# Designing a minibinder around an exposed leucine of oligoribonuclease

A leucine sits on a helix of this Terrabacteria group oligoribonuclease, offering a greasy foothold amid lysines and small polar residues. Our 63-residue helical minibinder starts out covering it. Nothing here comes from experiment: the structures are computed, and every binding outcome is inferred from them.

Target: MLHPSQNNLIWIDLEMTGLGDENVILEIAVIITDEKLNITDKFPDSKLGLAINRTKKELKTIESWSLNQHTKSGLLKRVEESNYSLNDVEDLVFKFISKRIEPNKGILCGNSIWVDRKFLRKEMPKLEEYLFYRMIDVSSIKELVQRWYPETKFPEKNKTHLAMEDIQESIEELKWLRQYFFSDPDYIGSS

Starting binder: SKFTEEELEIIADGFSFLAYLYDDEDLELELLNRVFENIDDDTTLDDALDIFADWYEEQKAKE

That leucine is target Leu67, approached by the binder's first and third helices. Each step makes several substitutions in the template, the best design so far. Residues are the binder's unless marked as the target's.

## The rim near target Thr71

Step 1. Asp13 forms a salt bridge with target Lys77, Phe52 rests on target Leu67 and Thr71, and Glu28 has no lasting contact. What does Asp13Ala/Glu28Pro/Phe52Ile do to predicted affinity?

Result: It raises it, and this variant becomes the template. Ala13 only grazes target Thr71, Pro28 and Ile52 stay clear, and Leu18 leaves target Leu67. The contacts do not explain the gain.

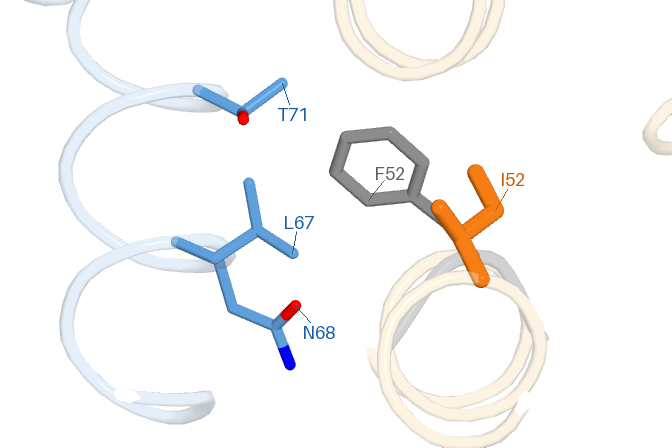
Phe52Ile near target Leu67, Asn68 and Thr71, with the old side chain gray, the new one orange and target residues blue. Here and below, any dashes link polar atoms that lie close in one sampled model; the description keeps to bonds found in a majority of the models.

## Facing target Lys56 and Lys60

Step 2. Gly14 grazes target Thr71, and Leu21 lies against target Lys56, Leu59 and Lys60. Tyr56 hydrogen-bonds to the target backbone at Lys60 and Ile62 while covering target Ile62 and Leu67. How does Gly14Leu/Leu21Glu/Tyr56Met affect modelled binding?

Result: It impairs it severely, leaving no reliable placement for the binder. Charge on a hydrophobic contact, the missing tyrosine hydroxyl or crowding at position 14 could each contribute.

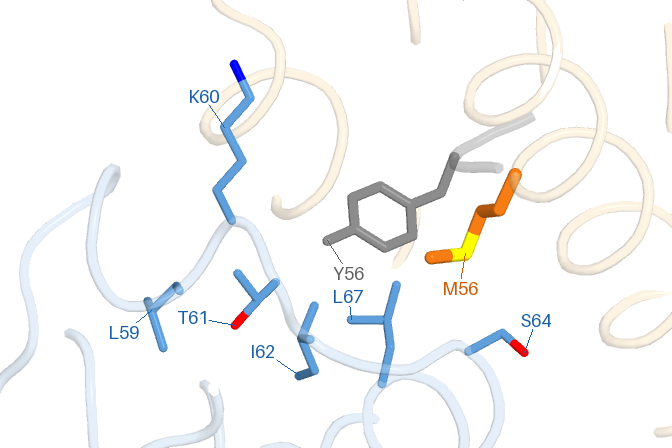
Tyr56Met beside target Lys60, Ile62 and Leu67.

Step 3. Tyr20 touches target Lys56 and Glu80, with a backbone hydrogen bond to that lysine. If you replaced it along with the same Leu21 and Tyr56, in Tyr20Gln/Leu21Glu/Tyr56His, what would you anticipate?

Result: A steep predicted decline, again without a trustworthy pose. These more polar side chains probably cover the target's nonpolar surface poorly.

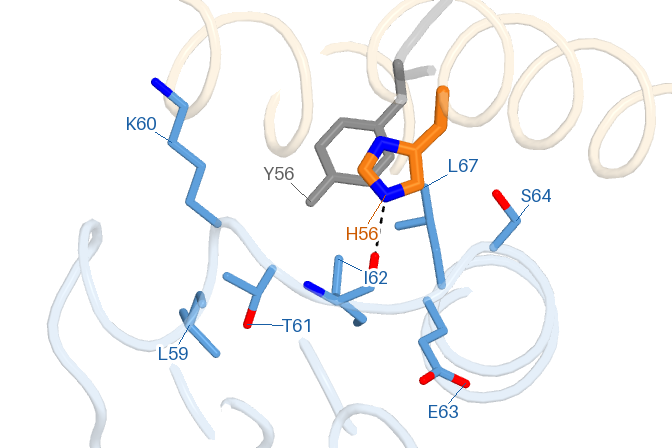
Tyr56His beside target Lys60, Ile62 and Leu67.

Step 4. Tyr20 meets target Lys56 and Glu80, Ile52 has no steady partner, and Glu63 brushes target Lys60. True or false: Tyr20Phe/Ile52Met/Glu63Gln is predicted to bind less tightly than the template.

Result: False; modelled binding is roughly equal, so the template stays. Phe20 keeps target Lys56 but loses Glu80, Met52 reaches target Leu67 and Thr71, and Gln63 drifts free. The hydroxyl at position 20 appears dispensable.

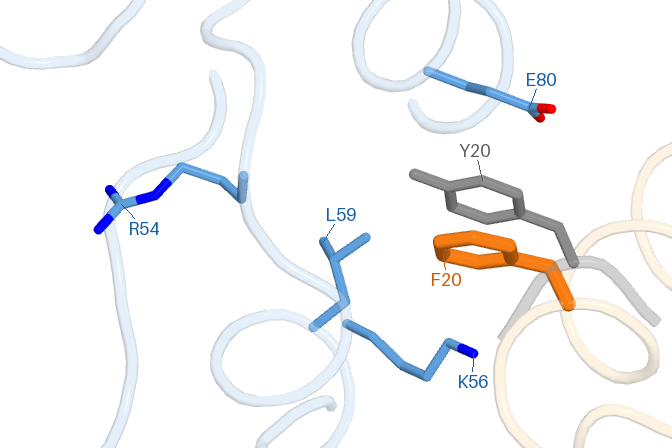
Tyr20Phe near target Lys56, Leu59 and Glu80.

## Behind the binding face

Step 5. Phe15, Leu32 and Thr43 make no sustained contact with the target. What does Phe15Ala/Leu32Ala/Thr43Ser do to predicted affinity?

Result: It raises it, giving a new template. The smaller residues also miss the target, but Leu18 returns to target Leu67, while Asp23 packs less against target Lys56. Trimming side chains may let the helices settle differently.

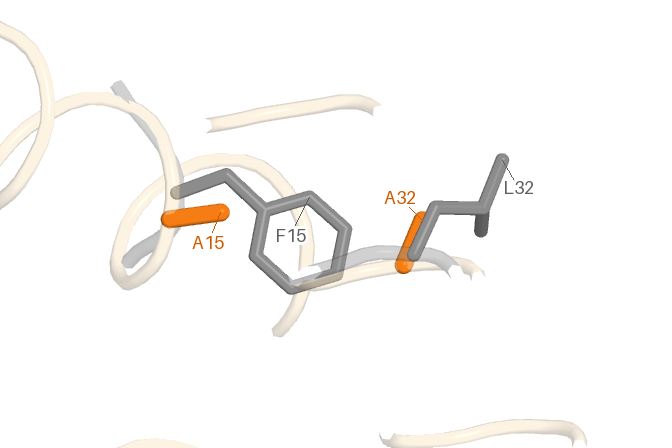
Phe15Ala and Leu32Ala, with no target residue close enough to draw.

## Along target Leu67 to Lys72

Step 6. Ile10 sits against target Thr71 and Lys72, Leu18 touches target Leu67, and Ala53 skims target Ser64, Leu67 and Asn68. How does Ile10Tyr/Leu18Val/Ala53Leu affect modelled binding?

Result: It impairs it greatly. Tyr10 loses target Thr71, Val18 scarcely reaches target Leu67, and Leu53 presses on target Ser64 and Leu67. Leu49 and Asp50 let go of target Asn68, suggesting that added bulk displaces the third helix.

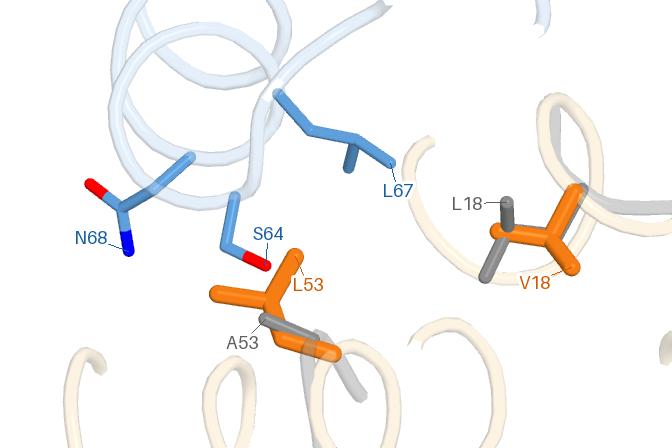
Ala53Leu and Leu18Val around target Ser64, Leu67 and Asn68.

Step 7. Ala15, Leu27 and Ile52 all lack steady target contacts. What would you anticipate from Ala15Phe/Leu27Glu/Ile52Gln?

Result: A decline in predicted binding. None of the new residues engages the target, although Glu63 gains a salt bridge to target Lys60. The cause may lie in the binder's own packing, with Phe15 restored and polar residues replacing hydrophobic ones.

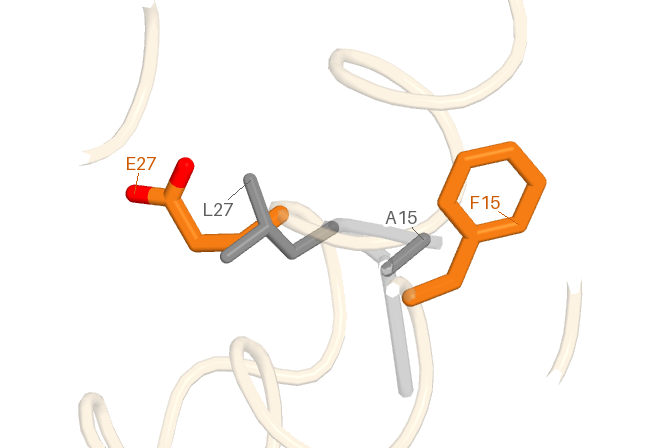
Ala15Phe and Leu27Glu, with no target residue within drawing range.

Step 8. Ile10 contacts target Thr71 and Lys72, Ala13 grazes that threonine, and Tyr22 lies along target Lys60. True or false: Ile10Tyr/Ala13Gln/Tyr22Asp is predicted to bind less tightly.

Result: True, by a wide margin. Tyr10 hydrogen-bonds to the backbone of target Lys72 but loses Thr71, Gln13 brushes target Thr71 and Lys77, and Asp22 forms a salt bridge with target Lys60. Exposed polar bonds compete with water and may not repay the lost packing.

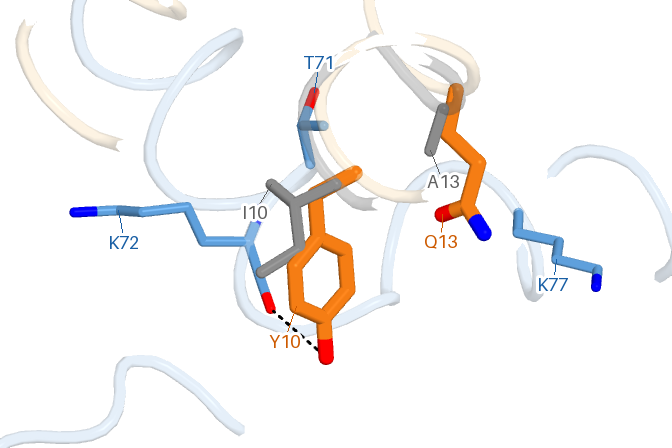
Ile10Tyr and Ala13Gln near target Thr71, Lys72 and Lys77.

Step 9. Tyr22 touches target Lys60, Leu49 rests on target Asn68 and Lys72, and Glu57 hydrogen-bonds to target Ser64. What does Tyr22Arg/Leu49Ile/Glu57Asp do to predicted affinity?

Result: It lowers it sharply. Arg22 loses its contact, Ile49 adds target Thr71, and Asp57 keeps the hydrogen bond. Ile10 and Leu45 both slip off target Lys72. As in step 8, losing the ring at position 22 may matter, as may the altered shape at 49.

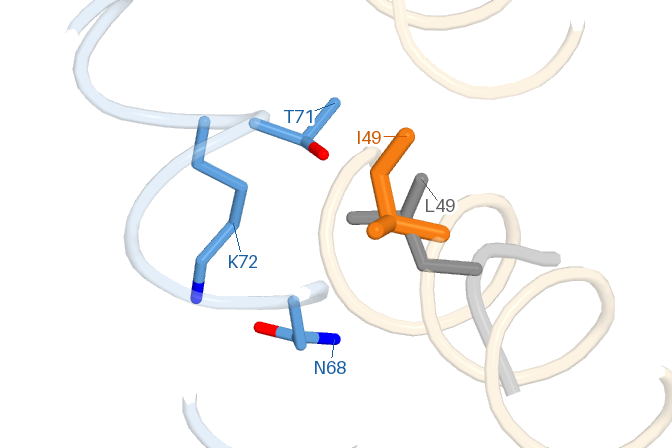
Leu49Ile against target Asn68, Thr71 and Lys72.

## The hydrophobic stripe of the first helix

Step 10. Phe17 nestles among target Leu59, Leu67 and Leu76, while Leu49 meets target Asn68 and Lys72, and Glu57 bonds to target Ser64. How does Phe17Leu/Leu49His/Glu57Tyr affect modelled binding?

Result: It impairs it badly, and no dependable pose emerges. Leucine may be too small to span the cluster, though the other substitutions also disturb contact positions.

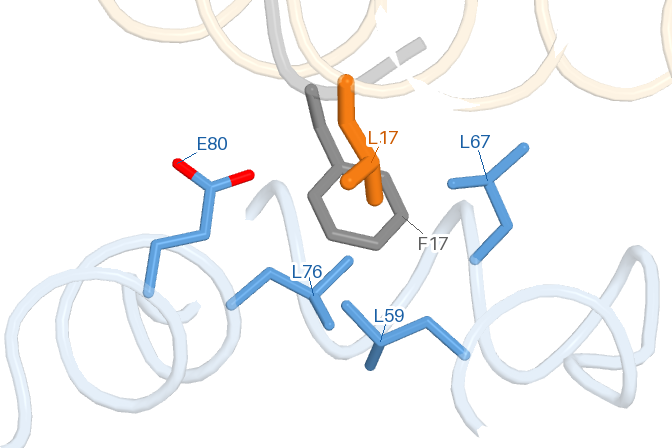
Phe17Leu among target Leu59, Leu67 and Leu76.

Step 11. Ile10 covers target Thr71 and Lys72, and Leu21 covers target Lys56, Leu59 and Lys60. The binder's own Lys60 skims target Lys60 and Ile62. What would you anticipate from Ile10Tyr/Leu21Glu/Lys60Glu?

Result: A large predicted decline, with the binder's position uncertain. Glutamate might seem to suit nearby lysines, but position 21 probably needs to pack against their hydrocarbon stems and target Leu59.

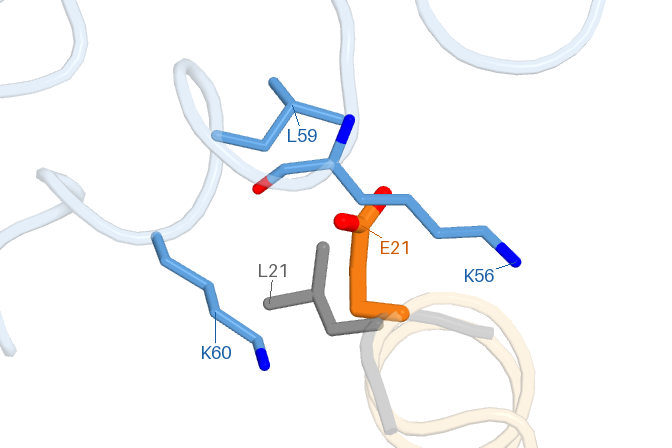
Leu21Glu laid onto the template's pose, near target Lys56, Leu59 and Lys60.

Step 12. Ile10 touches target Thr71 and Lys72, Leu18 target Leu67, and Tyr20 target Lys56 and Glu80. True or false: Ile10His/Leu18Lys/Tyr20Lys is predicted to bind less tightly.

Result: True, far less tightly, and no convincing complex forms. The substitutions plausibly sacrifice hydrophobic packing while bringing positive charge to a lysine-rich site.

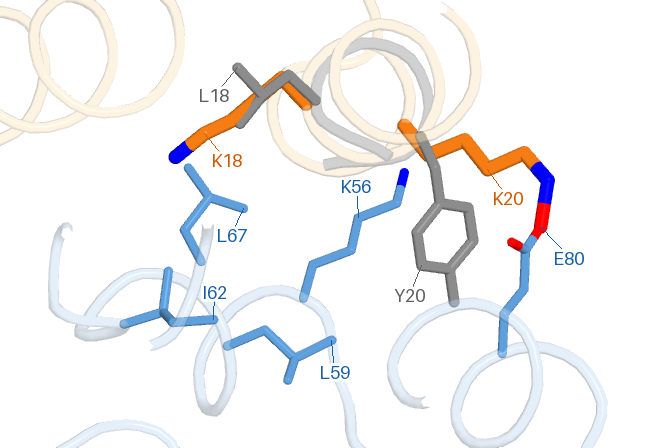
Tyr20Lys and Leu18Lys near target Lys56, Leu67 and Glu80.

Step 13. Leu21 contacts target Lys56, Leu59 and Lys60, whereas Ser16 and Gln59 have no steady partners. What does Ser16Ala/Leu21Ile/Gln59Arg do to predicted affinity?

Result: It leaves it about unchanged, and the template stays. Ile21 keeps target Leu59 and Lys60, Asp23 packs against target Lys56, and Ala16 and Arg59 remain clear. A similar hydrophobic side chain seems to serve at 21.

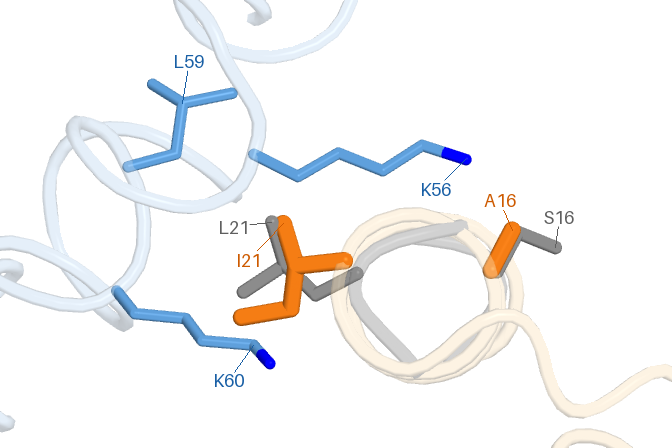
Leu21Ile and Ser16Ala, with target Lys56, Leu59 and Lys60.

Step 14. Gly14 lies close to target Thr71, Phe17 fills the target's leucine cluster, and Leu21 covers target Leu59 and neighboring lysines. How does Gly14Pro/Phe17Asn/Leu21Asp affect modelled binding?

Result: It impairs it drastically, with no credible placement. Proline can disrupt a helix, and short polar residues probably cannot replace the hydrophobic pair.

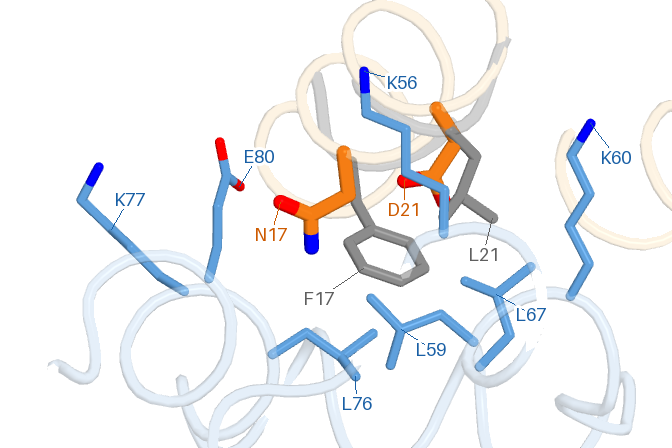
Phe17Asn and Leu21Asp laid onto the template's pose, near target Leu59, Lys60, Leu67 and Leu76.

Step 15. Ile10 meets target Thr71 and Lys72, Phe17 the target's leucines, and Tyr56 the target backbone at Lys60 and Ile62. What would you anticipate from Ile10Leu/Phe17Tyr/Tyr56Met?

Result: A large predicted decline. Leu10 loses target Thr71 and Tyr17 loses target Leu59. Met56 still covers target Ile62 and Leu67 but lacks tyrosine's hydrogen bonds. Even with Leu21 and the binder's Lys60 gaining hydrogen bonds, hydrophobicity without the original fit seems insufficient.

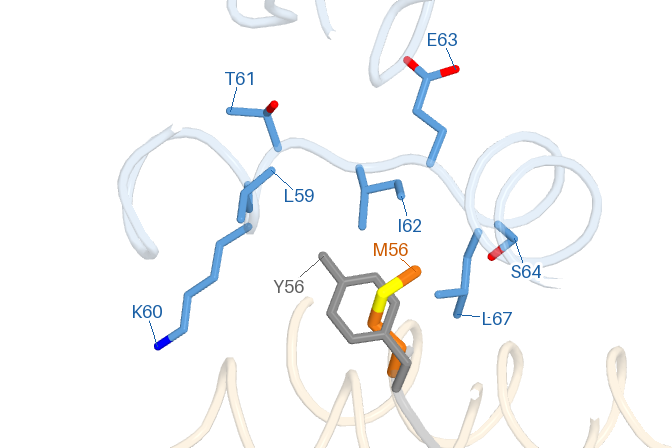
Tyr56Met beside target Lys60, Ile62 and Leu67.

## Around target Asn68

Step 16. Tyr20 contacts target Lys56 and Glu80, Leu45 touches target Lys72, and Ala53 skims target Ser64, Leu67 and Asn68. True or false: Tyr20Phe/Leu45Val/Ala53Ser is predicted to bind less tightly.

Result: False; modelled binding is roughly equal, and the template stays. Phe20 retains only packing on target Lys56, and Val45 loses contact. Ser53 touches target Ser64 and hydrogen-bonds to target Asn68, perhaps offsetting those losses.

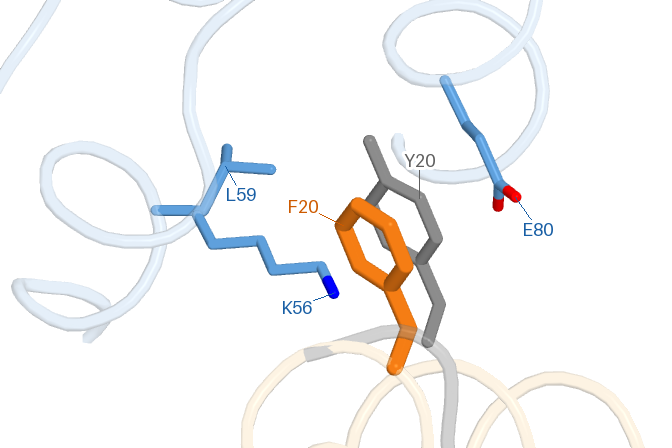
Tyr20Phe near target Lys56, Leu59 and Glu80.

Step 17. Asp50 hydrogen-bonds to target Asn68, while Ser1 and Glu30 have no lasting contacts. What does Ser1Met/Glu30Lys/Asp50Asn do to predicted affinity?

Result: It leaves it essentially unchanged, so the template stays. Met1 and Lys30 remain clear, and Asn50 preserves the hydrogen bond, which apparently needs no charge.

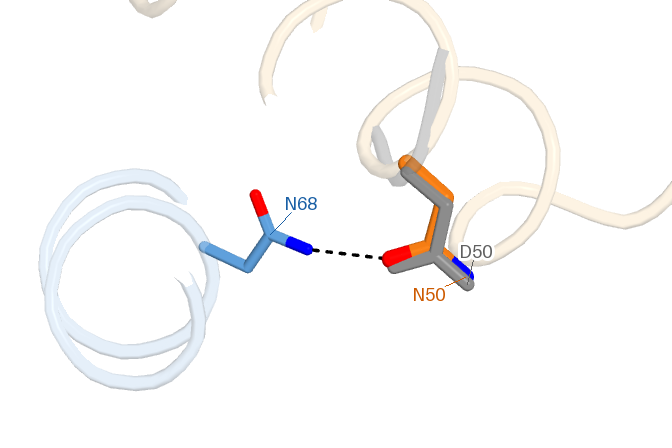
Asp50Asn beside target Asn68.

## What this target wants

The best design comes from step 5 and carries Asp13Ala/Phe15Ala/Glu28Pro/Leu32Ala/Thr43Ser/Phe52Ile. It is predicted to bind far better than the start, with a confidently modelled interface.

Final binder: SKFTEEELEIIAAGASFLAYLYDDEDLPLELANRVFENIDDDSTLDDALDIIADWYEEQKAKE

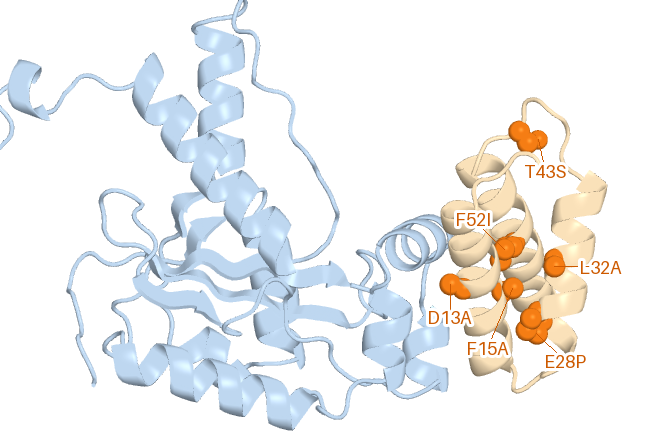
The final complex, with the target pale blue, the binder pale orange and side chains that differ from the start as orange spheres.

Because substitutions came in groups, lessons about single positions are inferences. The predictions favor a hydrophobic stripe: Phe17 in the target's leucine cluster, Leu18 on target Leu67, leucine or isoleucine at 21, and Ile10 against target Thr71 and Lys72. They favor rings along the target's lysines, with tyrosine or phenylalanine at 20 and tyrosine at 22.

On the third helix, they favor Tyr56 for both packing and bonds to the target backbone, Leu49 on target Asn68 and Lys72, a small residue at 53, and aspartate or asparagine at 50. At the rim, Asp23, Asp46 and Glu57 pair with target Lys56, Lys72 and Ser64, respectively.

The models argue against charge in the hydrophobic stripe, bulk at 53, and trading packing for salt bridges. Both predicted gains came from side chains that end up with little or no target contact, so the residues supporting the binding face deserve attention too.